The target is the beta subunit of integration host factor from Spirochaetota, one half of a bacterial protein that binds and bends DNA; the chain modelled here may be a single domain of it.

Target sequence: MTLNSLIDKIYQRLFERIKKHEIRWILNFVIEETRAALCAGEEVKLQNLGTFRLNYRKGKKVRHPATGKIHSPPPHHAVCFIPAGSLKKIVRNYKKI

The binder is a minibinder of 89 residues, built mainly from helices.

Starting design: GEEEEVEEMFKEMRRRAERLKEESPEKSELANLLNFLLNVMAKAFNGQMALAKKNMSPEEFEKFKKRFLKKYKKKYKKLEKIIEKIEEN

Computed backbone of the complex, before any changes:
């Protein structure tokens, strides 16, 4: 599924009430606001899909093979996605036909 | 002030979402999507304001706030024009 094919589906579902470039603007706006919320440390929950949030990661200790010295990579934040239970139920019964 | 104006814009759009819920099942679905977008917008707005206030001097923050509120109002007005088309049909 491409962004263009999604815009076409939304356009048809709305009975052509909203122009395609306006649908594209809304989709980009949702993406922009989600990125801004995550960069500010906020969670973004999409009902029936899941939750995006930041997860803090500490680097594991790693022994350098050449010197034997132990060091840790710098800690950092990563974006994490947690699927909703309703999505897990639907996907659990997936059969490749 | 401009900050109160943005708050009133959010309140008005939430009132519009409530009106759409009562019109039809299809418009109720659209109202739920609008409420989702408004919730994300509020999180993004509040988060960015808090981060700027923490990282800027009072003078720098006031300049940022004025510019940020102006840009946010433009986005809101564009969203409002799109929602008006849904309300009219």
């Amino acid at each position: 599924m491409t962004l263009n094919s999604l815009i076409d589906k939304i356009y048809q579902r709305l009975f052509e009430r909203i122009k395609k470039h306006e649908i594209r603007w809304i989709l980009n706006f949702v993406i922009e606001e989600t990125r801004a919320a995550l960069c500010a440390g906020e969670e973004v929950k999409l009902q029936n899909l899941g939750t995006f949030r930041l997860n803090y990661r500490k680097g594991k200790k790693v022994r350098h093979p050449a010197t034997g010295k132990i060091h840790s990579p710098p800690p950092h934040h990563a974006v994490c996605f947690i699927p909703a239970g309703s999505l897990k139920k639907i996907v659990r019964n997936y059969k490749k036909i | 002030g401009e900050e109160e104006e943005v708050e009133e814009m959010f309140k008005e759009m939430r009132r519009r979402a409530e009106r759409l819920k009562e019109e039809s099942p299809e418009k109720s679905e659209l109202a739920n999507l609008l409420n989702f977008l408004l919730n994300v917008m509020a999180k993004a707005f509040n988060g960015q304001m808090a981060l700027a206030k923490k990282n800027m001097s009072p003078e720098e923050f006031e300049k940022f706030k004025k510019r940020f509120l102006k840009k946010y109002k433009k986005k809101y007005k564009k969203l409002e024009k799109i929602i008006e088309k849904i309300e009219e049909n």

The starting design lays its second and third helices against the target. From helix 2, Leu30, Phe36, Leu37, Val40, Met41 and Ala44 pack on the target, while Glu29 forms a salt bridge with the target's Arg13. From helix 3, Lys78, Leu79, Ile82 and Ile86 cover a patch around the target's Ile18 and Trp25, and Lys75 and Lys85 pair with the target's Glu33 and Glu22. The site is thus greasy in the middle, with acidic residues among the greasy ones. The structures below, and every rise, fall or standstill in binding, are computed estimates and not laboratory measurements. The starting design serves as the first reference; a design replaces the reference only when its predicted binding is better.

One design combines glutamine 48 to valine with lysine 85 to methionine. In the reference, Gln48 makes only slight contact with the target's Ala36 and Ala40, whereas Lys85, on helix 3, packs on the target's Ile18 and pairs with its Glu22. Computed binding goes down sharply, and the reference stays. The model no longer settles on a reliable placement, so no new contacts can be read. Methionine carries no charge to offer Glu22, which probably contributes, though the two substitutions are not separated.

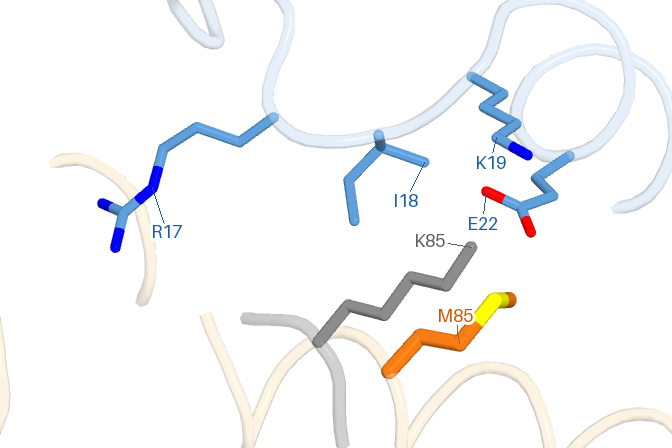
Lysine 85 to methionine, with the target's Arg17, Ile18, Lys19 and Glu22; the old side chain is gray, the new one orange and the target's residues blue. In every panel, a dashed line is a polar contact in that particular model; the text counts only contacts that most of the models share.

The next design makes a single substitution, alanine 44 to glycine. Ala44 sits on helix 2, where its small side chain packs on the target's Glu33, Ala36 and Ala37. The design scores below the reference, which is kept. Gly44 retains only a light touch on the target's Ala37 and Ala40, and Ile82 loses its contact with the target's Ile18, although Leu37 gains one with Glu33. The likely reason is the missing methyl group, which leaves less surface to bury.

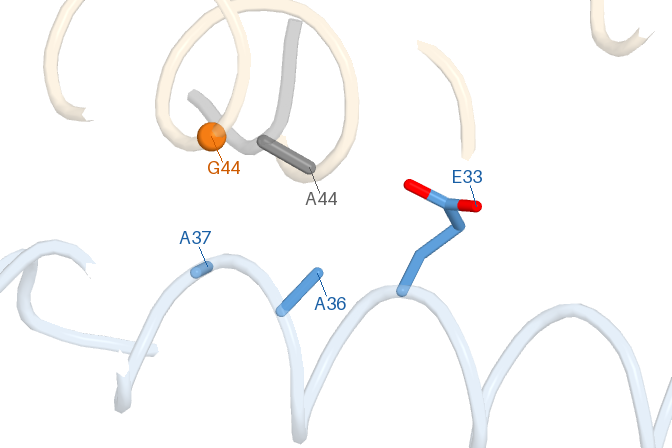
Alanine 44 to glycine, beside the target's Glu33, Ala36 and Ala37.

Three substitutions come together here: leucine 30 to valine, methionine 41 to proline and tyrosine 72 to phenylalanine. Leu30 packs on the target's Leu14, Met41 packs on its Phe29 and Glu33, and Tyr72, on helix 3, hydrogen-bonds to Glu33. Predicted binding is reduced, so none of the three is carried forward. Val30 and Phe72 have no lasting contact with the target, while Pro41 still reaches Phe29 and Glu33. Phenylalanine has no hydroxyl with which to keep the hydrogen bond, a plausible part of the loss, but the design cannot apportion blame.

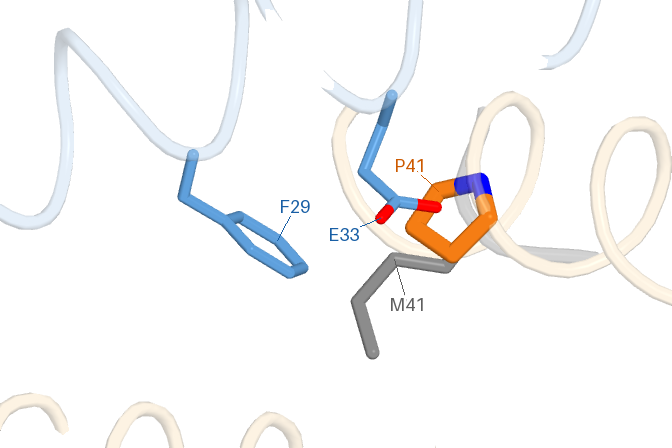
Methionine 41 to proline, facing the target's Phe29 and Glu33.

Alanine 44 to glycine returns, now joined by leucine 51 to tyrosine and lysine 75 to leucine. Besides the Ala44 contacts already described, Leu51 grazes the target's Cys39, and Lys75 both packs on Phe29 and forms a salt bridge with Glu33. Predicted affinity falls a long way, and the reference is unchanged. The placement is too uncertain to interpret residue by residue. Glycine 44 is unfavorable by itself, but the drop here is larger; losing the positive charge opposite Glu33 may add to it.

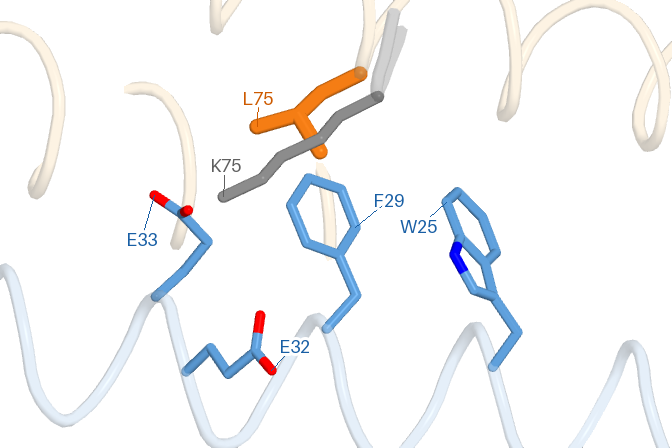
Lysine 75 to leucine, near the target's Trp25, Phe29, Glu32 and Glu33.

Another single substitution is lysine 78 to isoleucine. Lys78 lies on helix 3 and packs on the target's Trp25 without a charged partner there. Computed binding goes up, and this design becomes the new reference, carrying Ile78 forward. Ile78 packs on both Trp25 and Phe29 of the target. Around it, Leu33 gains Ile26, Tyr72 packs on Glu33, and Leu79 trades Trp25 for Phe29; Met41 gives up Phe29 and Ile82 gives up Ile18. An uncharged, greasy side chain probably suits the two aromatic residues better than lysine does.

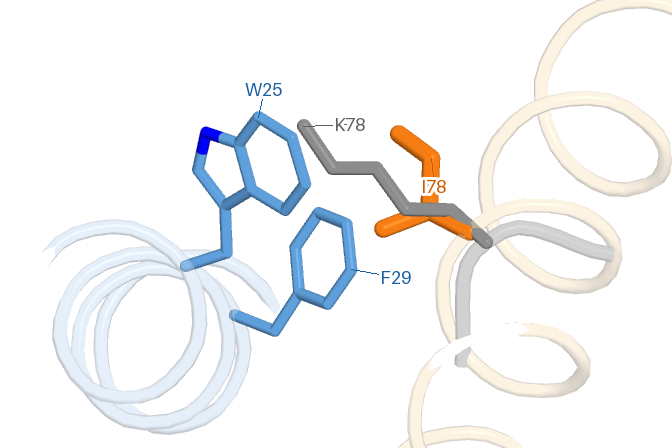
Lysine 78 to isoleucine, against the target's Trp25 and Phe29.

Leucine 37 to tyrosine is now paired with isoleucine 82 to lysine. In the reference, Leu37 packs on the target's Phe29 and Val30 from helix 2, and Ile82 packs on Glu22 and Ile26 from helix 3. The pair is expected to hurt badly, and the reference stands. No dependable arrangement emerges from the model. Lysine 82 would bring a charge close to the greasy Ile26, a likely cost that the nearby Glu22 evidently does not repay in this pair; the share due to tyrosine 37 remains unknown.

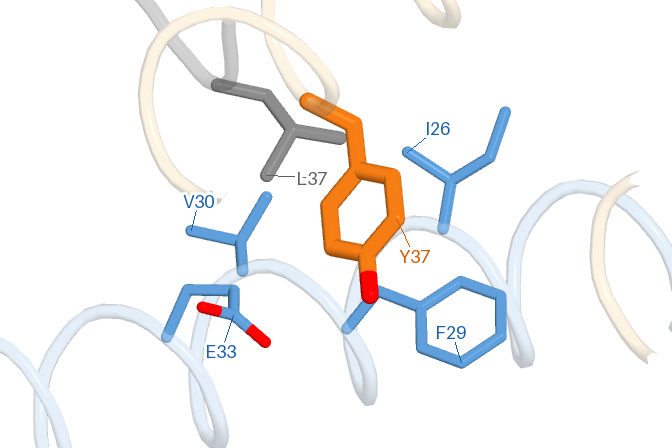
Leucine 37 to tyrosine, with the target's Ile26, Phe29, Val30 and Glu33.

In the following design, valine 40 to alanine stands alone. Val40 is on helix 2 and packs on the target's Glu33. The result is a reduction in predicted binding, and Val40 stays in the reference. Ala40 still packs on Glu33, and Ile82 picks up Trp25, but Lys75 and Leu79 both lose Phe29. The smaller side chain may fill the space less well, with the visible losses falling on neighboring residues.

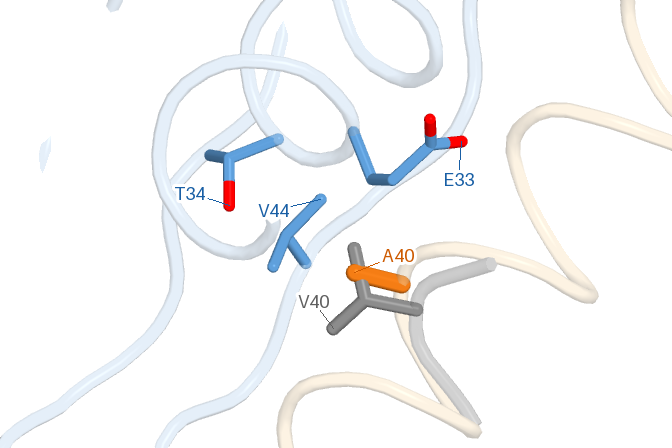
Valine 40 to alanine, near the target's Glu33, Thr34 and Val44.

Phenylalanine 36 to tryptophan is also tested by itself. Phe36 packs on the target's Leu46, at the strand end of the site. Predicted binding is essentially unchanged, and the reference keeps phenylalanine. Trp36 packs on Val30 as well as Leu46, and its side chain hydrogen-bonds to the backbone of the target's Lys45; meanwhile Leu33 loses Ile26. That loss may offset the gains, since the wider aromatic ring plainly finds partners.

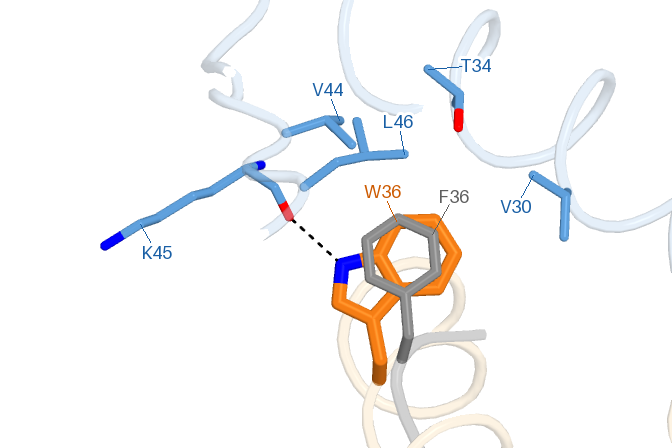
Phenylalanine 36 to tryptophan, among the target's Val30, Thr34, Val44, Lys45 and Leu46.

A triple design changes helix 2 alone: leucine 33 to glutamate, methionine 41 to glutamine and glycine 47 to proline. Leu33 packs on the target's Ile26, Met41 on its Glu33, and Gly47 lightly meets Ala40 and Glu42. This design scores far below the reference, which remains in place. The predicted pose is not trustworthy enough to show where the new side chains go. Placing a negative charge where leucine meets Ile26 is a probable burden, but proline within a helix could be another, and the three are not tested apart.

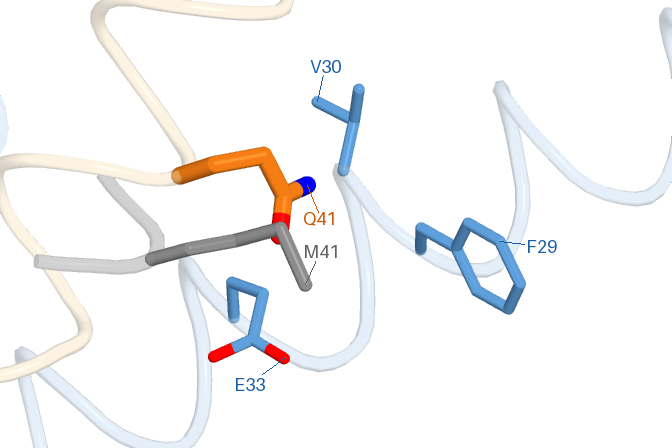
Methionine 41 to glutamine, by the target's Phe29, Val30 and Glu33.

Glutamate 29 to methionine and lysine 43 to glutamate remove one charge and reverse another. Glu29 forms a salt bridge with the target's Arg13; Lys43 packs on Glu42 and hydrogen-bonds to the backbone of Glu43. Predicted affinity falls, and both original residues are retained. Met29 does pack on Arg13 and Leu14, but Glu43 of the binder now sits near the target's Glu42. Repulsion between those like charges is the simplest explanation, although the lost salt bridge at position 29 may matter too.

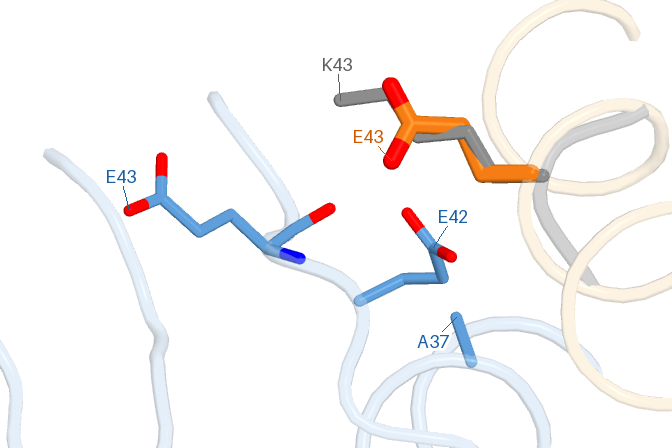
Lysine 43 to glutamate, near the target's Ala37, Glu42 and Glu43.

On helix 3, tyrosine 72 to tryptophan is combined with leucine 79 to phenylalanine. Tyr72 packs on and hydrogen-bonds to the target's Glu33, and Leu79 packs on Phe29. The design is expected to bind much more weakly than the reference, which is retained. With no credible pose, the fate of these contacts cannot be traced. Both replacements are bulkier and may crowd the site, but this is only an inference for the pair.

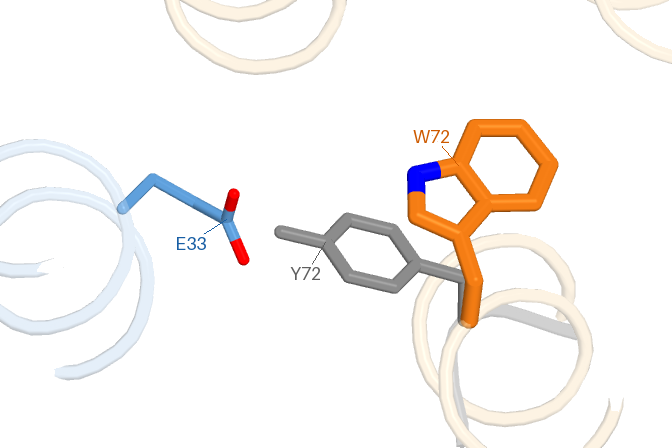
Tyrosine 72 to tryptophan, facing the target's Glu33.

Phenylalanine 36 to tyrosine now accompanies isoleucine 78 to valine. Phe36 packs on the target's Leu46, while Ile78 spans Trp25 and Phe29. Computed binding goes down, leaving Phe36 and Ile78 in the reference. Tyr36 has no steady partner on the target, and Val78 keeps Trp25 but not Phe29. Lys43 loses its hydrogen bond to the backbone of Glu43, Leu79 loses Phe29 and Ile82 loses Glu22. Valine's shorter side chain probably explains its own lost contact; the overall drop belongs to the pair.

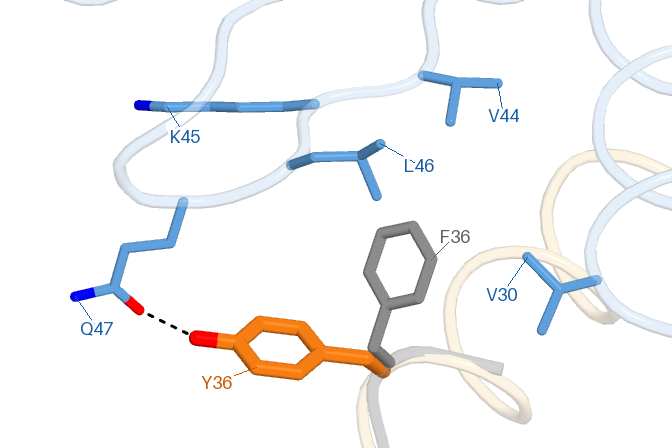
Phenylalanine 36 to tyrosine, with the target's Val30, Val44, Lys45, Leu46 and Gln47.

The same tyrosine at position 36 appears with isoleucine 82 to tryptophan and asparagine 89 to glutamate. Phe36 packs on the target's Leu46, Ile82 on Glu22 and Ile26, and Asn89, in the loop at the binder's end, just brushes Arg17. Predicted binding is greatly reduced, and none of these changes is kept. Yet Glu89 gains a salt bridge with Arg17, Tyr36 keeps Leu46, and Trp82 packs on Ile18 and Ile26. Met41 gains Phe29, whereas Ile78 and Leu79 lose it and Leu33 loses Ile26. Trp82 may be too large for its place, disturbing these neighbors, but the combination leaves that open.

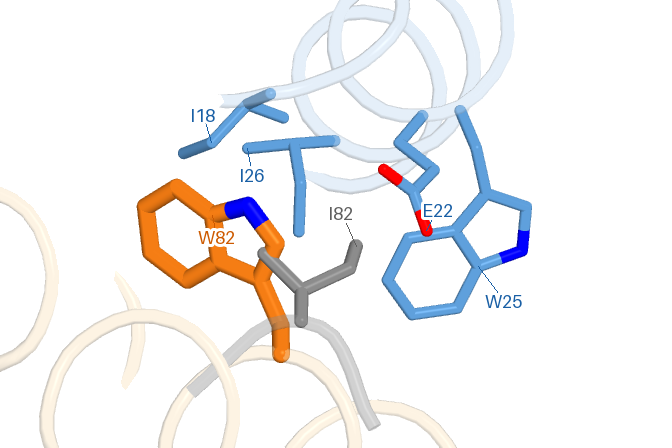
Isoleucine 82 to tryptophan, around the target's Ile18, Glu22, Trp25 and Ile26.

Phenylalanine 36 to tryptophan comes back, this time with isoleucine 86 to leucine. Phe36 packs on the target's Leu46, and Ile86, near the end of helix 3, packs on Ile18. The design scores above the reference and replaces it, carrying Trp36 and Leu86 forward. Trp36 packs on Val30, Val44 and Leu46 and hydrogen-bonds to the backbone of Lys45; Leu86 still packs on Ile18, and the binder's Glu26 gains a salt bridge with Arg17. Because tryptophan 36 alone leaves predicted binding level, the gain seems to need leucine 86, alone or in partnership. The contacts do not show why.

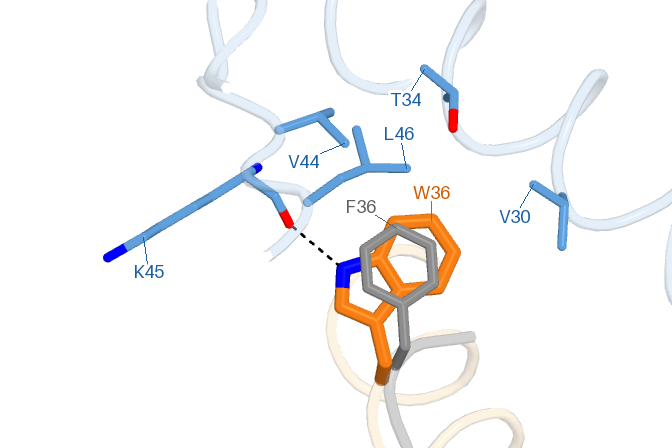
Phenylalanine 36 to tryptophan in the design that also carries leucine 86, with the target's Val30, Thr34, Val44, Lys45 and Leu46.

Three alanines enter together: lysine 21 to alanine, leucine 37 to alanine and valine 40 to alanine. Lys21, on helix 1, has no steady contact with the target. Leu37 packs on Phe29, Val30 and Glu33, and Val40 on Glu33 and Val44. Predicted binding is improved, and all three alanines pass into the new reference. Ala37 only skims Ile26, Phe29 and Val30, and Ala40 keeps Glu33 alone. Trp36 loses Val44 and the backbone of Lys45, and Lys43 loses its hydrogen bond to the backbone of Glu43. In return, Leu30 packs on Ile18 and Ile26, and Leu33 on Leu27. Smaller side chains may make room for these leucines, but the contact changes are mixed and do not settle the matter. Alanine 40 lowers predicted binding on its own in an earlier reference, so its effect appears to depend on its surroundings.

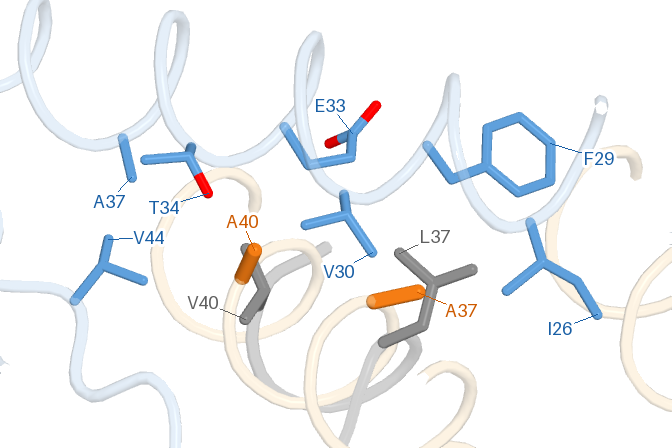
Valine 40 to alanine and leucine 37 to alanine, with the target's Ile26, Phe29, Val30, Glu33, Thr34, Ala37 and Val44.

Another triple joins arginine 19 to lysine, leucine 33 to histidine and lysine 43 to alanine. Arg19, on helix 1, has no steady contact with the target; Leu33 packs on Leu27; Lys43 packs on Glu42 and forms a salt bridge with it. Predicted binding holds level, and the reference is not replaced. His33 still packs on Leu27, Ala43 keeps only loose contacts around Glu42, and Glu29 gains Ile10. The salt bridge at this edge may therefore be worth little, or its loss may be balanced elsewhere in the trio.

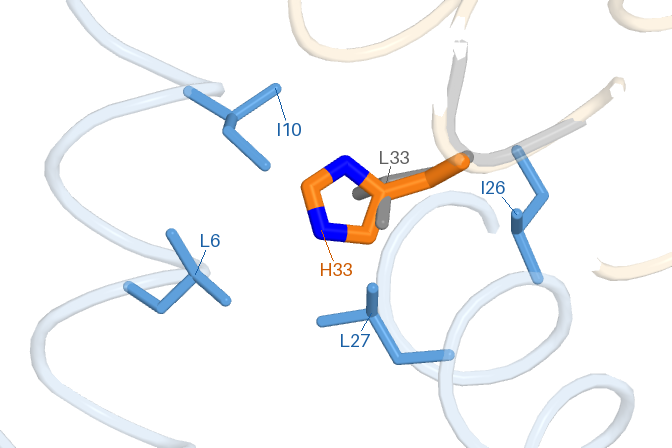
Leucine 33 to histidine, near the target's Leu6, Ile10, Ile26 and Leu27.

The best design overall is therefore the one that brings in the three alanines. It carries six substitutions relative to the start: alanine at 21, 37 and 40, tryptophan at 36, isoleucine at 78 and leucine at 86. Its predicted binding is far better than that of the starting design.

Best design: GEEEEVEEMFKEMRRRAERLAEESPEKSELANLLNWALNAMAKAFNGQMALAKKNMSPEEFEKFKKRFLKKYKKKYKILEKIIEKLEEN

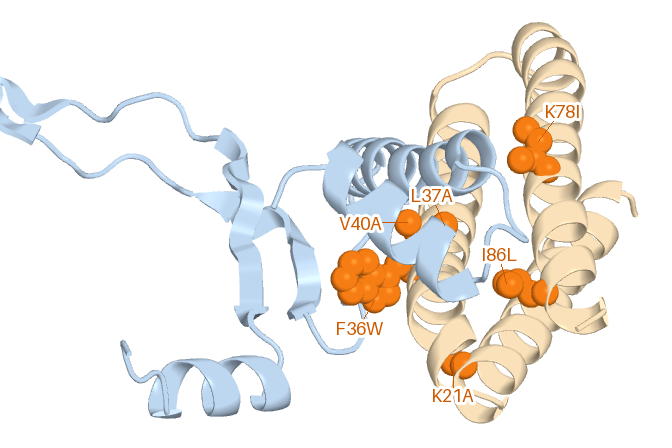
The whole complex of the best design, with the target in pale blue, the binder in pale orange and the side chains that differ from the start as orange spheres.

What this target wants, as far as the predictions show, is a greasy two-helix surface with a few well-placed polar and charged groups. On helix 3, position 78 favors isoleucine against the target's Trp25 and Phe29; this is one of the clearest lessons, because the substitution is tested alone. Leu79, Ile82 and Leu86 extend that greasy surface toward Ile18 and Ile26. Lysine and tryptophan at 82 appear only in combinations that lose heavily, so isoleucine is the safer choice there.

On helix 2, Leu30 packs on a cluster that includes the target's Leu14, Ile18 and Ile26. Position 36 accepts a large aromatic residue: tryptophan is neutral alone and part of a gain with leucine 86, while tyrosine occurs only in losing combinations. Position 44 favors alanine, small but not as small as glycine. Alanines at 37 and 40 are favored together with alanine 21, not as a general rule, since alanine 40 alone is unfavorable in an earlier setting.

The target's acidic residues call for matching partners. The predictions favor keeping Lys75 and Tyr72 near Glu33, and Lys85 near Glu22, though replacements at these positions are tested only in groups. At 43, glutamate faces the like charge of Glu42 in a losing pair, while alanine is tolerated in a neutral trio, so avoiding a negative charge seems to matter more than having a positive one. Glutamate at 33, beside greasy target residues, and proline within helix 2 are also best avoided, with the same caution that neither is tested alone.